A binder at this site has two kinds of chemistry to satisfy at once: an exposed strand edge that offers backbone hydrogen bonds, and a neighbouring helical surface of aliphatic and aromatic side chains. The target is a DUF4123 domain-containing protein from Vibrio, possibly a single domain of it, and the binder is a 63-residue minibinder. Every structure and every effect on binding described here comes from computation, not experiment.

Target sequence: TRFAALGNGPVLAEVVSKQTLESVKSHLEMTPSGSLLFTPSSVDMASVAESLRRRLVVQHGKTQAMMRFYEPRKLVSLIGSMTSHQRQQFFPSLTRIQWFDRDWLDASWHMLEQSQNTPSIWDLTPSQTQLMNLISAHWQGVNA

Starting binder: MDFYKNDSKETKELVERLKKLKGEDPFDGFDLSRLSGKSPEETRKFFLKLFLKAREKLEKKKK

Backbone model:
């Protein structure tokens, strides 16, 4: 399933071995269906999984919509539409994401030490949606 | 801390333009890179231009 790529990322990339990581990267180059997610070793897997699960559905006006943030084609626009504070609120358990979208992309940020209230459901505003669409269009056009 | 202190003047100017549109530096403590042989600064400049272009277009639509 598409969520399985999330379940594999943090544990496989962080702990197992360079061999496993290289194998996953080779697979994602050929079939870019997921992303590599990095967490601090002090954060347990159950907390990571729960925080990520909460972001699969976002509030979009009066309705809820699917946000498949693990899909490589979504990440440039998603991350680019956010401030550093917003990225921490959206991904409170992550410090780094790697994904393949025509090239390997590597986004990292510093976690703030203070425990911040993060929303249980992300409010995807019309402004953010428009910005994501514009970023995506520009990103897609770069290799023309 | 000045994340951009070793970056070119052009890259620093792009950051300042983006801050004026958003009110804060979206890349404070944030690094986005490509592995295709481009330097970290070339990558930052590329994405800054890409994100800035999108935000400027959005601001024009609001007018």
């Amino acid at each position: 399933t598409r969520f399985a790529a999330l379940g594999n990322g943090p544990v496989l990339a962080e702990v197992v071995s360079k061999q496993t990581l290289e194998s996953v990267k080779s697979h994602l180059e050929m079939t870019p269906s997921g992303s590599l997610l990095f967490t601090p070793s002090s954060v347990d897997m159950a907390s990571v999984a729960e925080s990520l699960r909460r972001r699969l559905v976002v509030q979009h006006g009066k309705t809820q919509a699917m946000m498949r943030f693990y899909e490589p084609r979504k990440l440039v626009s998603l991350i680019g539409s956010m401030t550093s504070h917003q990225r921490q609120q959206f991904f409170p358990s992550l410090t780094r994401i790697q994904w393949f979208d025509r090239d390997w992309l590597d986004a990292s940020w510093h976690m703030l030490e203070q425990s911040q209230n993060t929303p249980s459901i992300w409010d995807l505003t019309p402004s953010q949606t428009q910005l994501m669409n514009l970023i995506s269009a520009h990103w897609q056009g770069v290799n023309a | 801390m000045d994340f951009y202190k070793n970056d070119s003047k052009e890259t620093k100017e792009l950051v300042e333009r983006l801050k004026k549109l958003k009110g804060e530096d979206p890349f404070d403590g944030f690094d986005l890179s490509r592995l295709s042989g481009k330097s970290p600064e070339e990558t930052r400049k590329f994405f800054l231009k890409l994100f800035l272009k999108a935000r400027e277009k959005l601001e024009k639509k609001k007018k």

In the starting model, binder residues 29 to 35 run antiparallel to target residues 104 to 110. The binder's second helix lies across the target's Leu131, Leu134, Ile135, His138 and Trp139, and a binder loop passes the target's Thr83, Ser84 and Arg87. Each mutant is made from and compared with the template, the best design up to that point, which is initially the starting binder.

One mutant combines Phe30 to Ile with Arg55 to Pro. Phe30, in the binder's strand, rests against the target's Ile79, Arg87, Ala107 and Trp109, while Arg55, in the second helix, touches target Leu131 and hydrogen-bonds to the Gly80 backbone. Predicted binding is greatly diminished, and the complex cannot be modelled reliably. Proline probably disrupts the helix and isoleucine offers less surface than the ring, but the two effects cannot be separated.

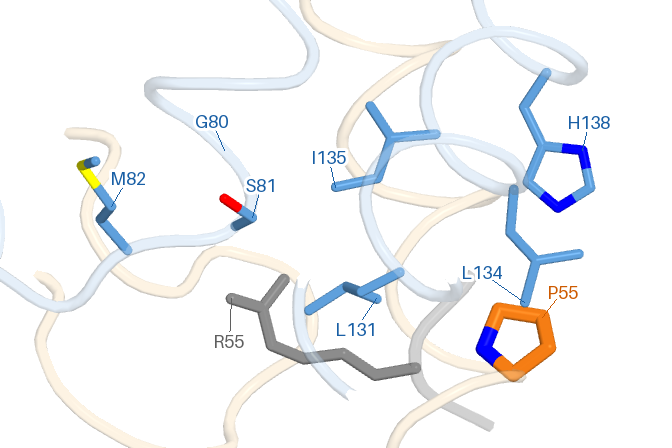
Arg55 to Pro, overlaid on the template's pose near target Gly80, Leu131 and Ile135, with the old side chain gray, the new one orange and target residues blue. The close-ups each come from a single predicted structure, whose polar contacts are dashed; only those that persist from model to model count as bonds in the text.

Ser36 to Lys changes a binder loop residue that hydrogen-bonds to target Asp103. Placed in the template, it shifts predicted binding very unfavorably, leaving no dependable pose. Although lysine complements aspartate in charge, its long, flexible side chain may be unable to replace a short hydrogen bond in this turn.

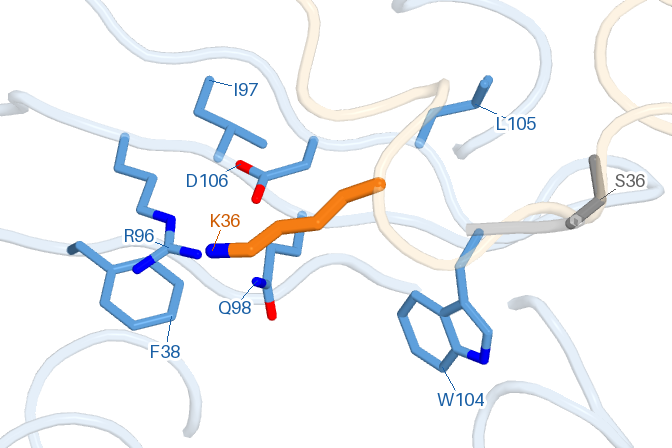
Ser36 to Lys, overlaid on the template's pose near target Gln98, Trp104 and Asp106.

Leu35 to Ala is paired with Leu50 to Asn. The binder's Leu35 meets target Trp104 through both backbone hydrogen bonding and packing, and Leu50 sits among the target's Ile135, His138 and Trp139. This mutant is predicted to bind less favorably than the template, and its placement in the simulated complex is uncertain. A polar amide in that largely nonpolar patch is a plausible cause, though neither mutation is tested alone.

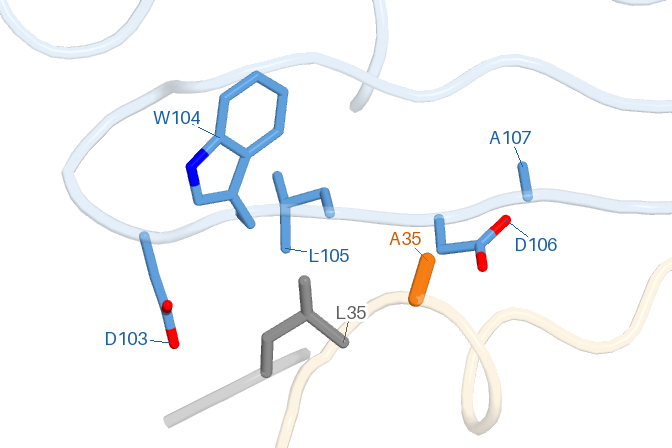
Leu35 to Ala, overlaid on the template's pose beside target Asp103, Trp104 and Leu105.

Leu58 to Lys alters the far end of the binder's second helix, where leucine contacts the target's Gln130 and Leu131. Modelled binding falls sharply and no trustworthy complex emerges. The likely explanation is that this spot favors nonpolar bulk, which a charged, flexible chain supplies poorly.

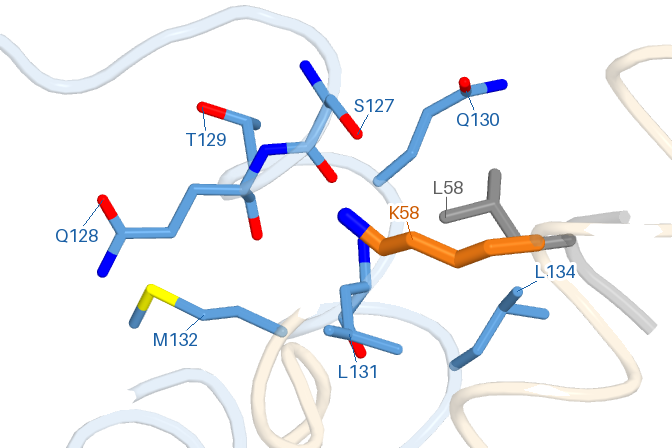
Leu58 to Lys, overlaid on the template's pose near target Gln130, Leu131 and Leu134.

Leu32 to Ile swaps isomers at a binder strand position touching the target's Trp99 and Ala107. The mutation leaves predicted binding about where it was. Isoleucine reaches the same partners, suggesting that the position of the branch matters little. The template keeps leucine.

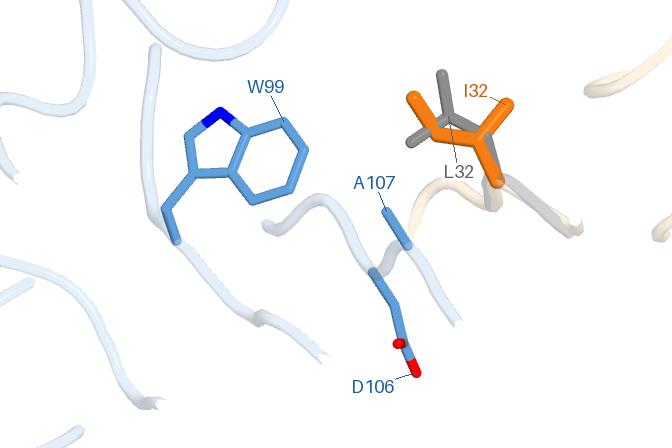
Leu32 to Ile beside target Trp99, Asp106 and Ala107.

Asp25 to Asn removes a charge from a binder loop residue that only grazes target Ser84. The mutant is predicted to bind far less favorably than the template, and its position on the target is unresolved. So slight a contact does not explain this. The carboxylate might support the loop's shape or complement the nearby target Arg87.

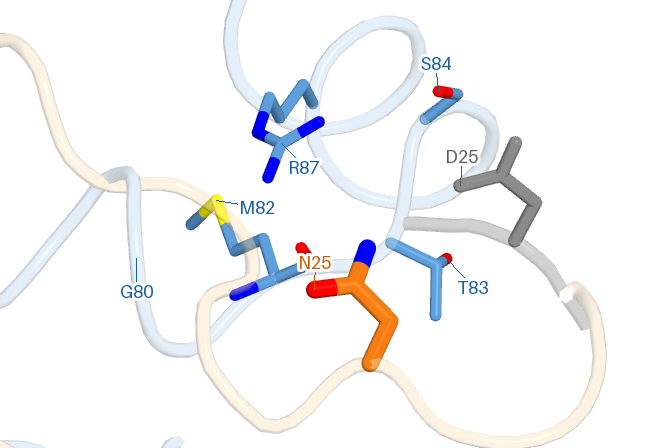
Asp25 to Asn, overlaid on the template's pose near target Thr83, Ser84 and Arg87.

Gly29 to Thr adds a side chain where the binder's backbone pairs with that of target His110. Computed binding is roughly preserved, and the mutation is not adopted. Thr29 makes no lasting contact, the backbone hydrogen bonds from binder Pro26 to target Arg87 and from binder Asp28 to target Ser84 disappear, and binder Phe30 leaves target Trp109. These contacts seem dispensable, or else their loss is offset in ways that are not apparent.

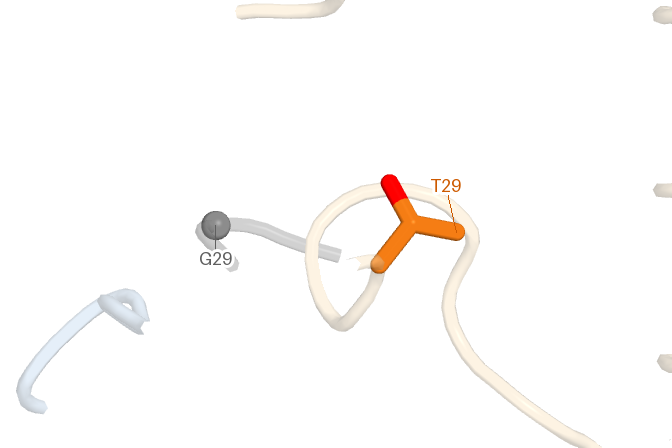
Gly29 to Thr, with the old binder overlaid on the new pose and no target residue near enough to draw.

Asp25 to Leu comes with Ala54 to Ser. The binder's Asp25 brushes target Ser84, and Ala54 nestles against the target's Leu134 and Ile135. Together the mutations shift predicted binding strongly in the unfavorable direction, without a credible pose. Losing the aspartate may be enough, as with asparagine, but a hydroxyl between aliphatic side chains could add to the cost.

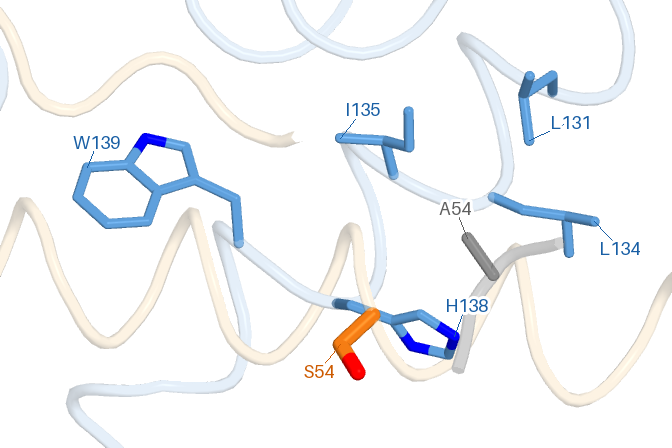
Ala54 to Ser, overlaid on the template's pose near target Leu131, Leu134 and Ile135.

Gly29 to Asp is combined with Leu58 to Ala, changing the binder residue paired with target His110 and the one lying on target Gln130 and Leu131. The mutant is expected to bind much less favorably than the template and cannot be placed with confidence. Since position 29 tolerates threonine, suspicion falls on the lost bulk at 58, although the new negative charge may also contribute.

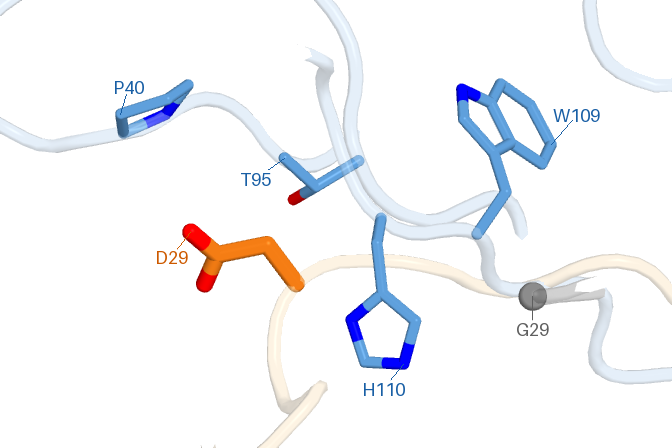
Gly29 to Asp, overlaid on the template's pose near target Trp109 and His110.

Phe30 to Tyr is made alongside Arg34 to Pro. The binder's Phe30 occupies the hollow by target Ile79, Arg87, Ala107 and Trp109, while Arg34 forms a salt bridge with target Asp103 and leans on Leu105. Predicted binding is diminished, and the modelled arrangement is unreliable. Proline removes the charge and probably distorts the strand, so the effect of the tyrosine hydroxyl remains unknown.

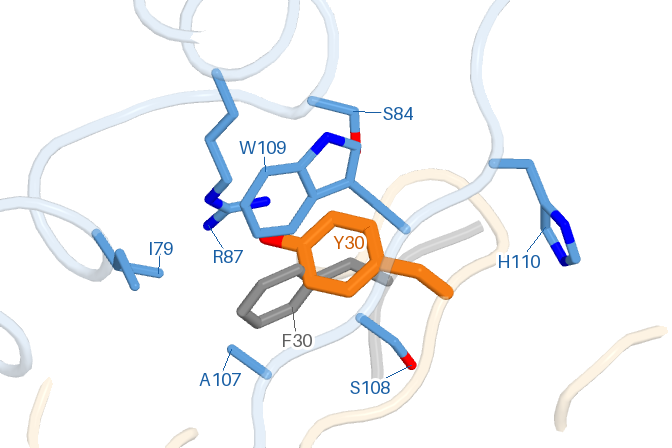
Phe30 to Tyr, overlaid on the template's pose among target Ile79, Arg87, Ala107 and Trp109.

Asp31 to Ser changes a binder strand residue whose backbone pairs with target Ser108. In the template, it shifts predicted binding favorably. Ser31 retains the pairing and now also touches and hydrogen-bonds to target His110. A small neutral hydroxyl probably fits here at a lower desolvation cost than a carboxylate. This mutant becomes the template.

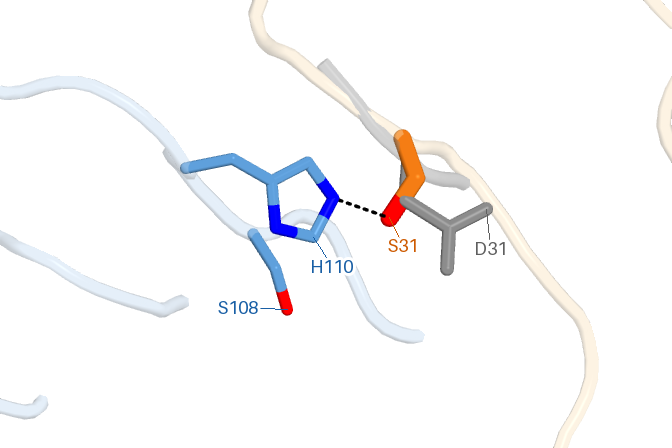
Asp31 to Ser beside target Ser108 and His110.

Arg34 to Asp reverses the charge of the binder residue salt-bridged to target Asp103. In simulations the mutant is predicted to bind far less favorably than the template, and no convincing pose is found. Repulsion between neighbouring carboxylates, in place of an attraction, is the likely reason.

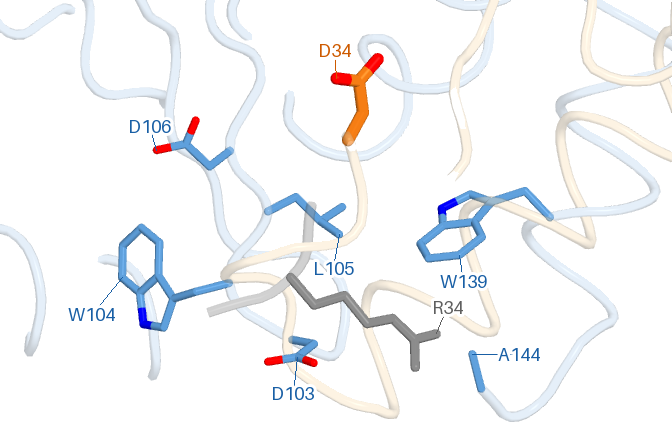
Arg34 to Asp, overlaid on the template's pose near target Asp103, Leu105 and Trp139.

Leu58 to Phe puts a ring where the binder's leucine meets target Gln130 and Leu131. Predicted binding is enhanced. Phe58 keeps those partners and extends to the target's Ser127 and Leu134, apparently covering more of the helical face, which fits the poor results of the lysine and alanine mutants. Phe58 joins Ser31 in the template.

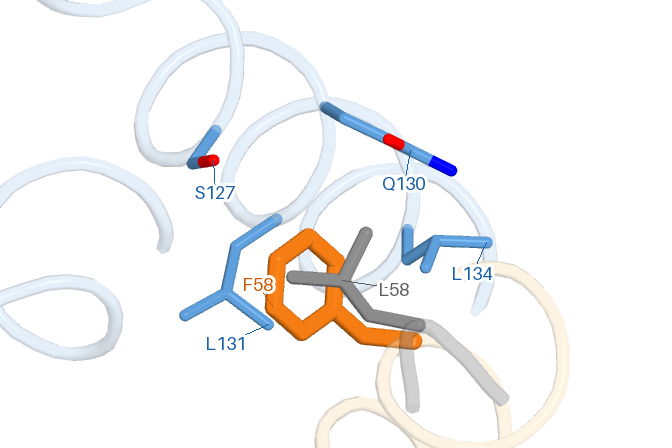
Leu58 to Phe against target Ser127, Gln130, Leu131 and Leu134.

Phe27 to Gln is paired with Leu35 to Ser. The binder's Phe27 skims target Ser84 and Arg87, and Leu35 lies against target Trp104, backbone bonded to backbone. The pair moves computed binding in the favorable direction, and both mutations enter the template.

Gln27 has no persistent partner. Ser35 keeps the contacts with target Trp104 and adds hydrogen bonds to that residue's backbone and to target Asp103. Elsewhere, binder Glu24 gains contact with target Ser84 and binder Ser31 gains a hydrogen bond to target Ser108, while binder Phe3 leaves target His110 and binder Pro26 loses its backbone bonds to target Ser84 and Arg87. The Ser35 hydroxyl, which alanine lacks, is an attractive explanation, but removing a little-used hydrophobic ring at 27 could also help.

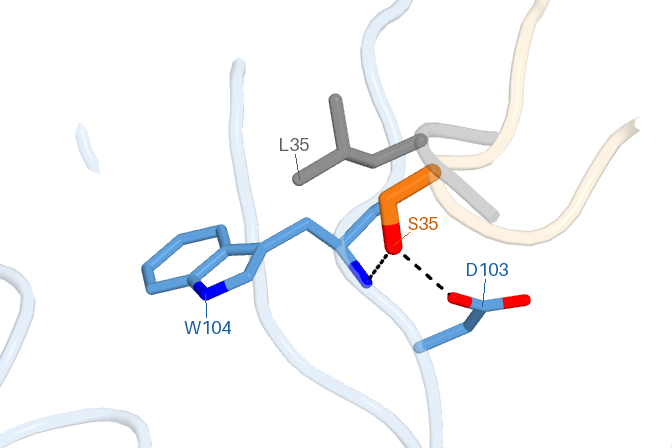
Leu35 to Ser beside target Asp103 and Trp104.

Arg34 to Tyr comes with Phe46 to Tyr. In the current template, binder Arg34 simply rests against target Asp103, and Phe46, in the second helix, touches the target's Trp139 and Val142. The mutant is predicted to bind much less favorably. Tyr34 still meets Asp103, but Tyr46 holds only Trp139. Binder Ser35 loses its packing and its added hydrogen bond with target Trp104, and binder Glu24 leaves target Ser84. New contacts from binder Phe47 to target Val76 and Leu105, and from binder Asp28 to target Ser84, evidently do not compensate. Either the missing positive charge or a hydroxyl near Val142 could be responsible.

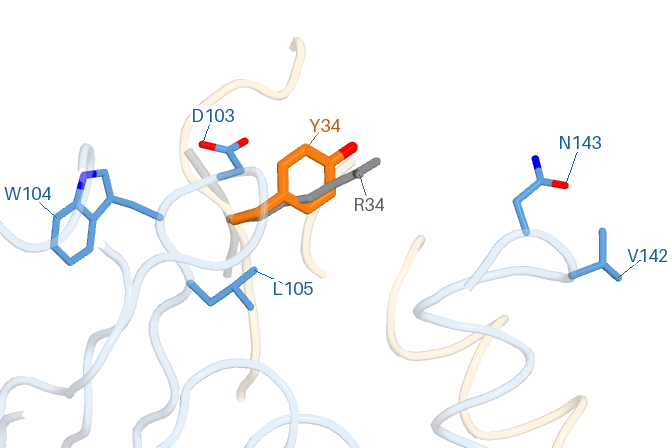
Arg34 to Tyr near target Asp103, Leu105 and Val142.

Leu32 to Phe enlarges a binder strand residue that now touches only target Ala107. Modelled binding is essentially preserved, so leucine stays. The ring additionally reaches the target's Ile79 and Trp99, but binder Ser31 loses its side-chain bond to target Ser108 and binder Phe47 leaves target Trp139. Binder Lys22 also moves away from the like-charged target Arg87. Gains and losses may simply cancel.

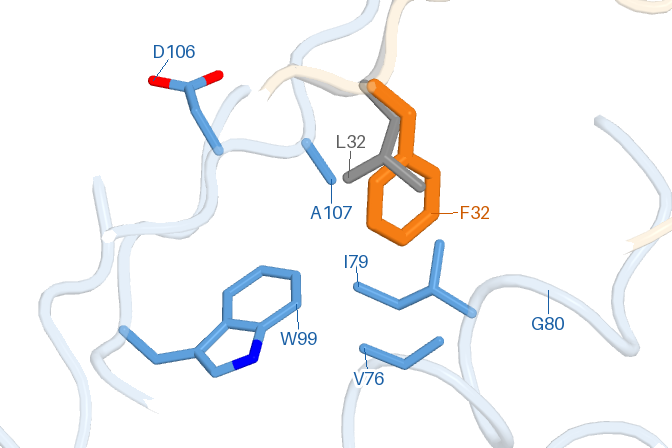
Leu32 to Phe among target Ile79, Trp99 and Ala107.

Phe30 to Val is combined with Phe58 to Val. The binder's Phe30 contacts target Ile79, Arg87 and Trp109, and Phe58 spans target Ser127, Gln130, Leu131 and Leu134. Placed in the template, the mutations shift predicted binding unfavorably. Val30 touches only Arg87 and Ala107, and Val58 only Gln130 and Leu131. The binder's N-terminus gains contact with target His110 and its loop contacts rearrange, but valine seems too small to replace the rings. The share of each mutation is unknown.

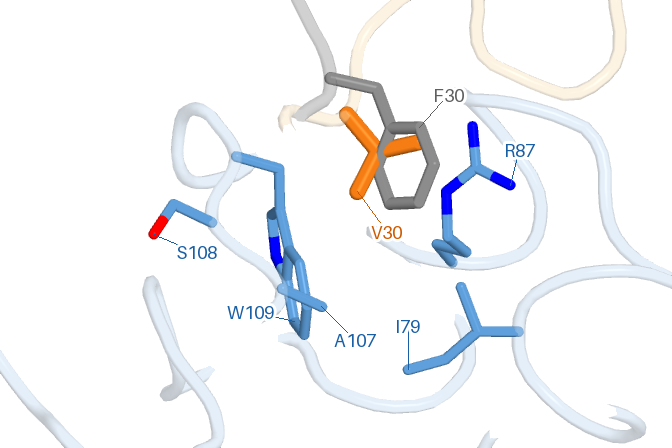
Phe30 to Val near target Ile79, Arg87, Ala107 and Trp109.

The best design carries Phe27 to Gln, Asp31 to Ser, Leu35 to Ser and Leu58 to Phe. It is predicted to bind far more favorably than the starting binder, with a confidently modelled interface.

Final binder: MDFYKNDSKETKELVERLKKLKGEDPQDGFSLSRSSGKSPEETRKFFLKLFLKAREKFEKKKK

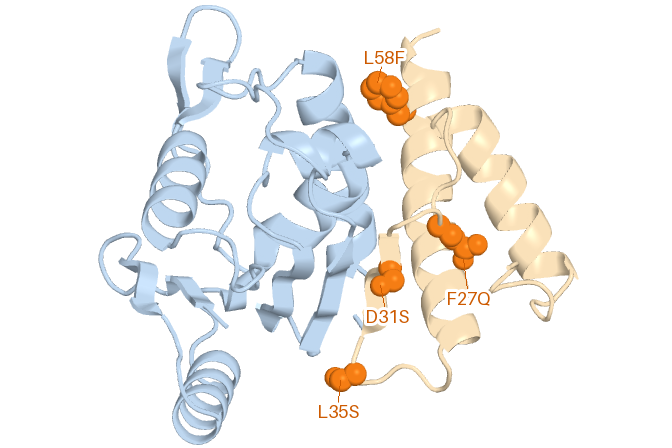
The whole final complex, with the target pale blue, the binder pale orange and side chains that differ from the start as orange spheres.

Along the target's strand edge, the predictions favor continuous backbone pairing and small hydroxyl side chains: binder Ser31 by target Ser108, and binder Ser35 and Ser36 by target Asp103 and Trp104, although Ser35 is supported only together with Gln27. They favor arginine at binder position 34, near that same aspartate. Position 32 accepts leucine, isoleucine or phenylalanine, and position 29 tolerates threonine.

Against the target's helices, the predictions favor nonpolar surface, most clearly a large ring at binder position 58 over target Leu131 and Leu134. The binder's Phe30, Phe46, Leu50 and Ala54 also look worth keeping, though they are only ever changed in pairs, and the untested Phe47 and Phe51 complete the packing. The changes to avoid are an acid at binder position 34, lysine at 36 or 58, and loss of Asp25 despite its faint contact. On weaker evidence from double mutants, the predictions also disfavor proline in the strand or second helix, smaller side chains at 30 and 58, and polar groups in the hydrophobic patch.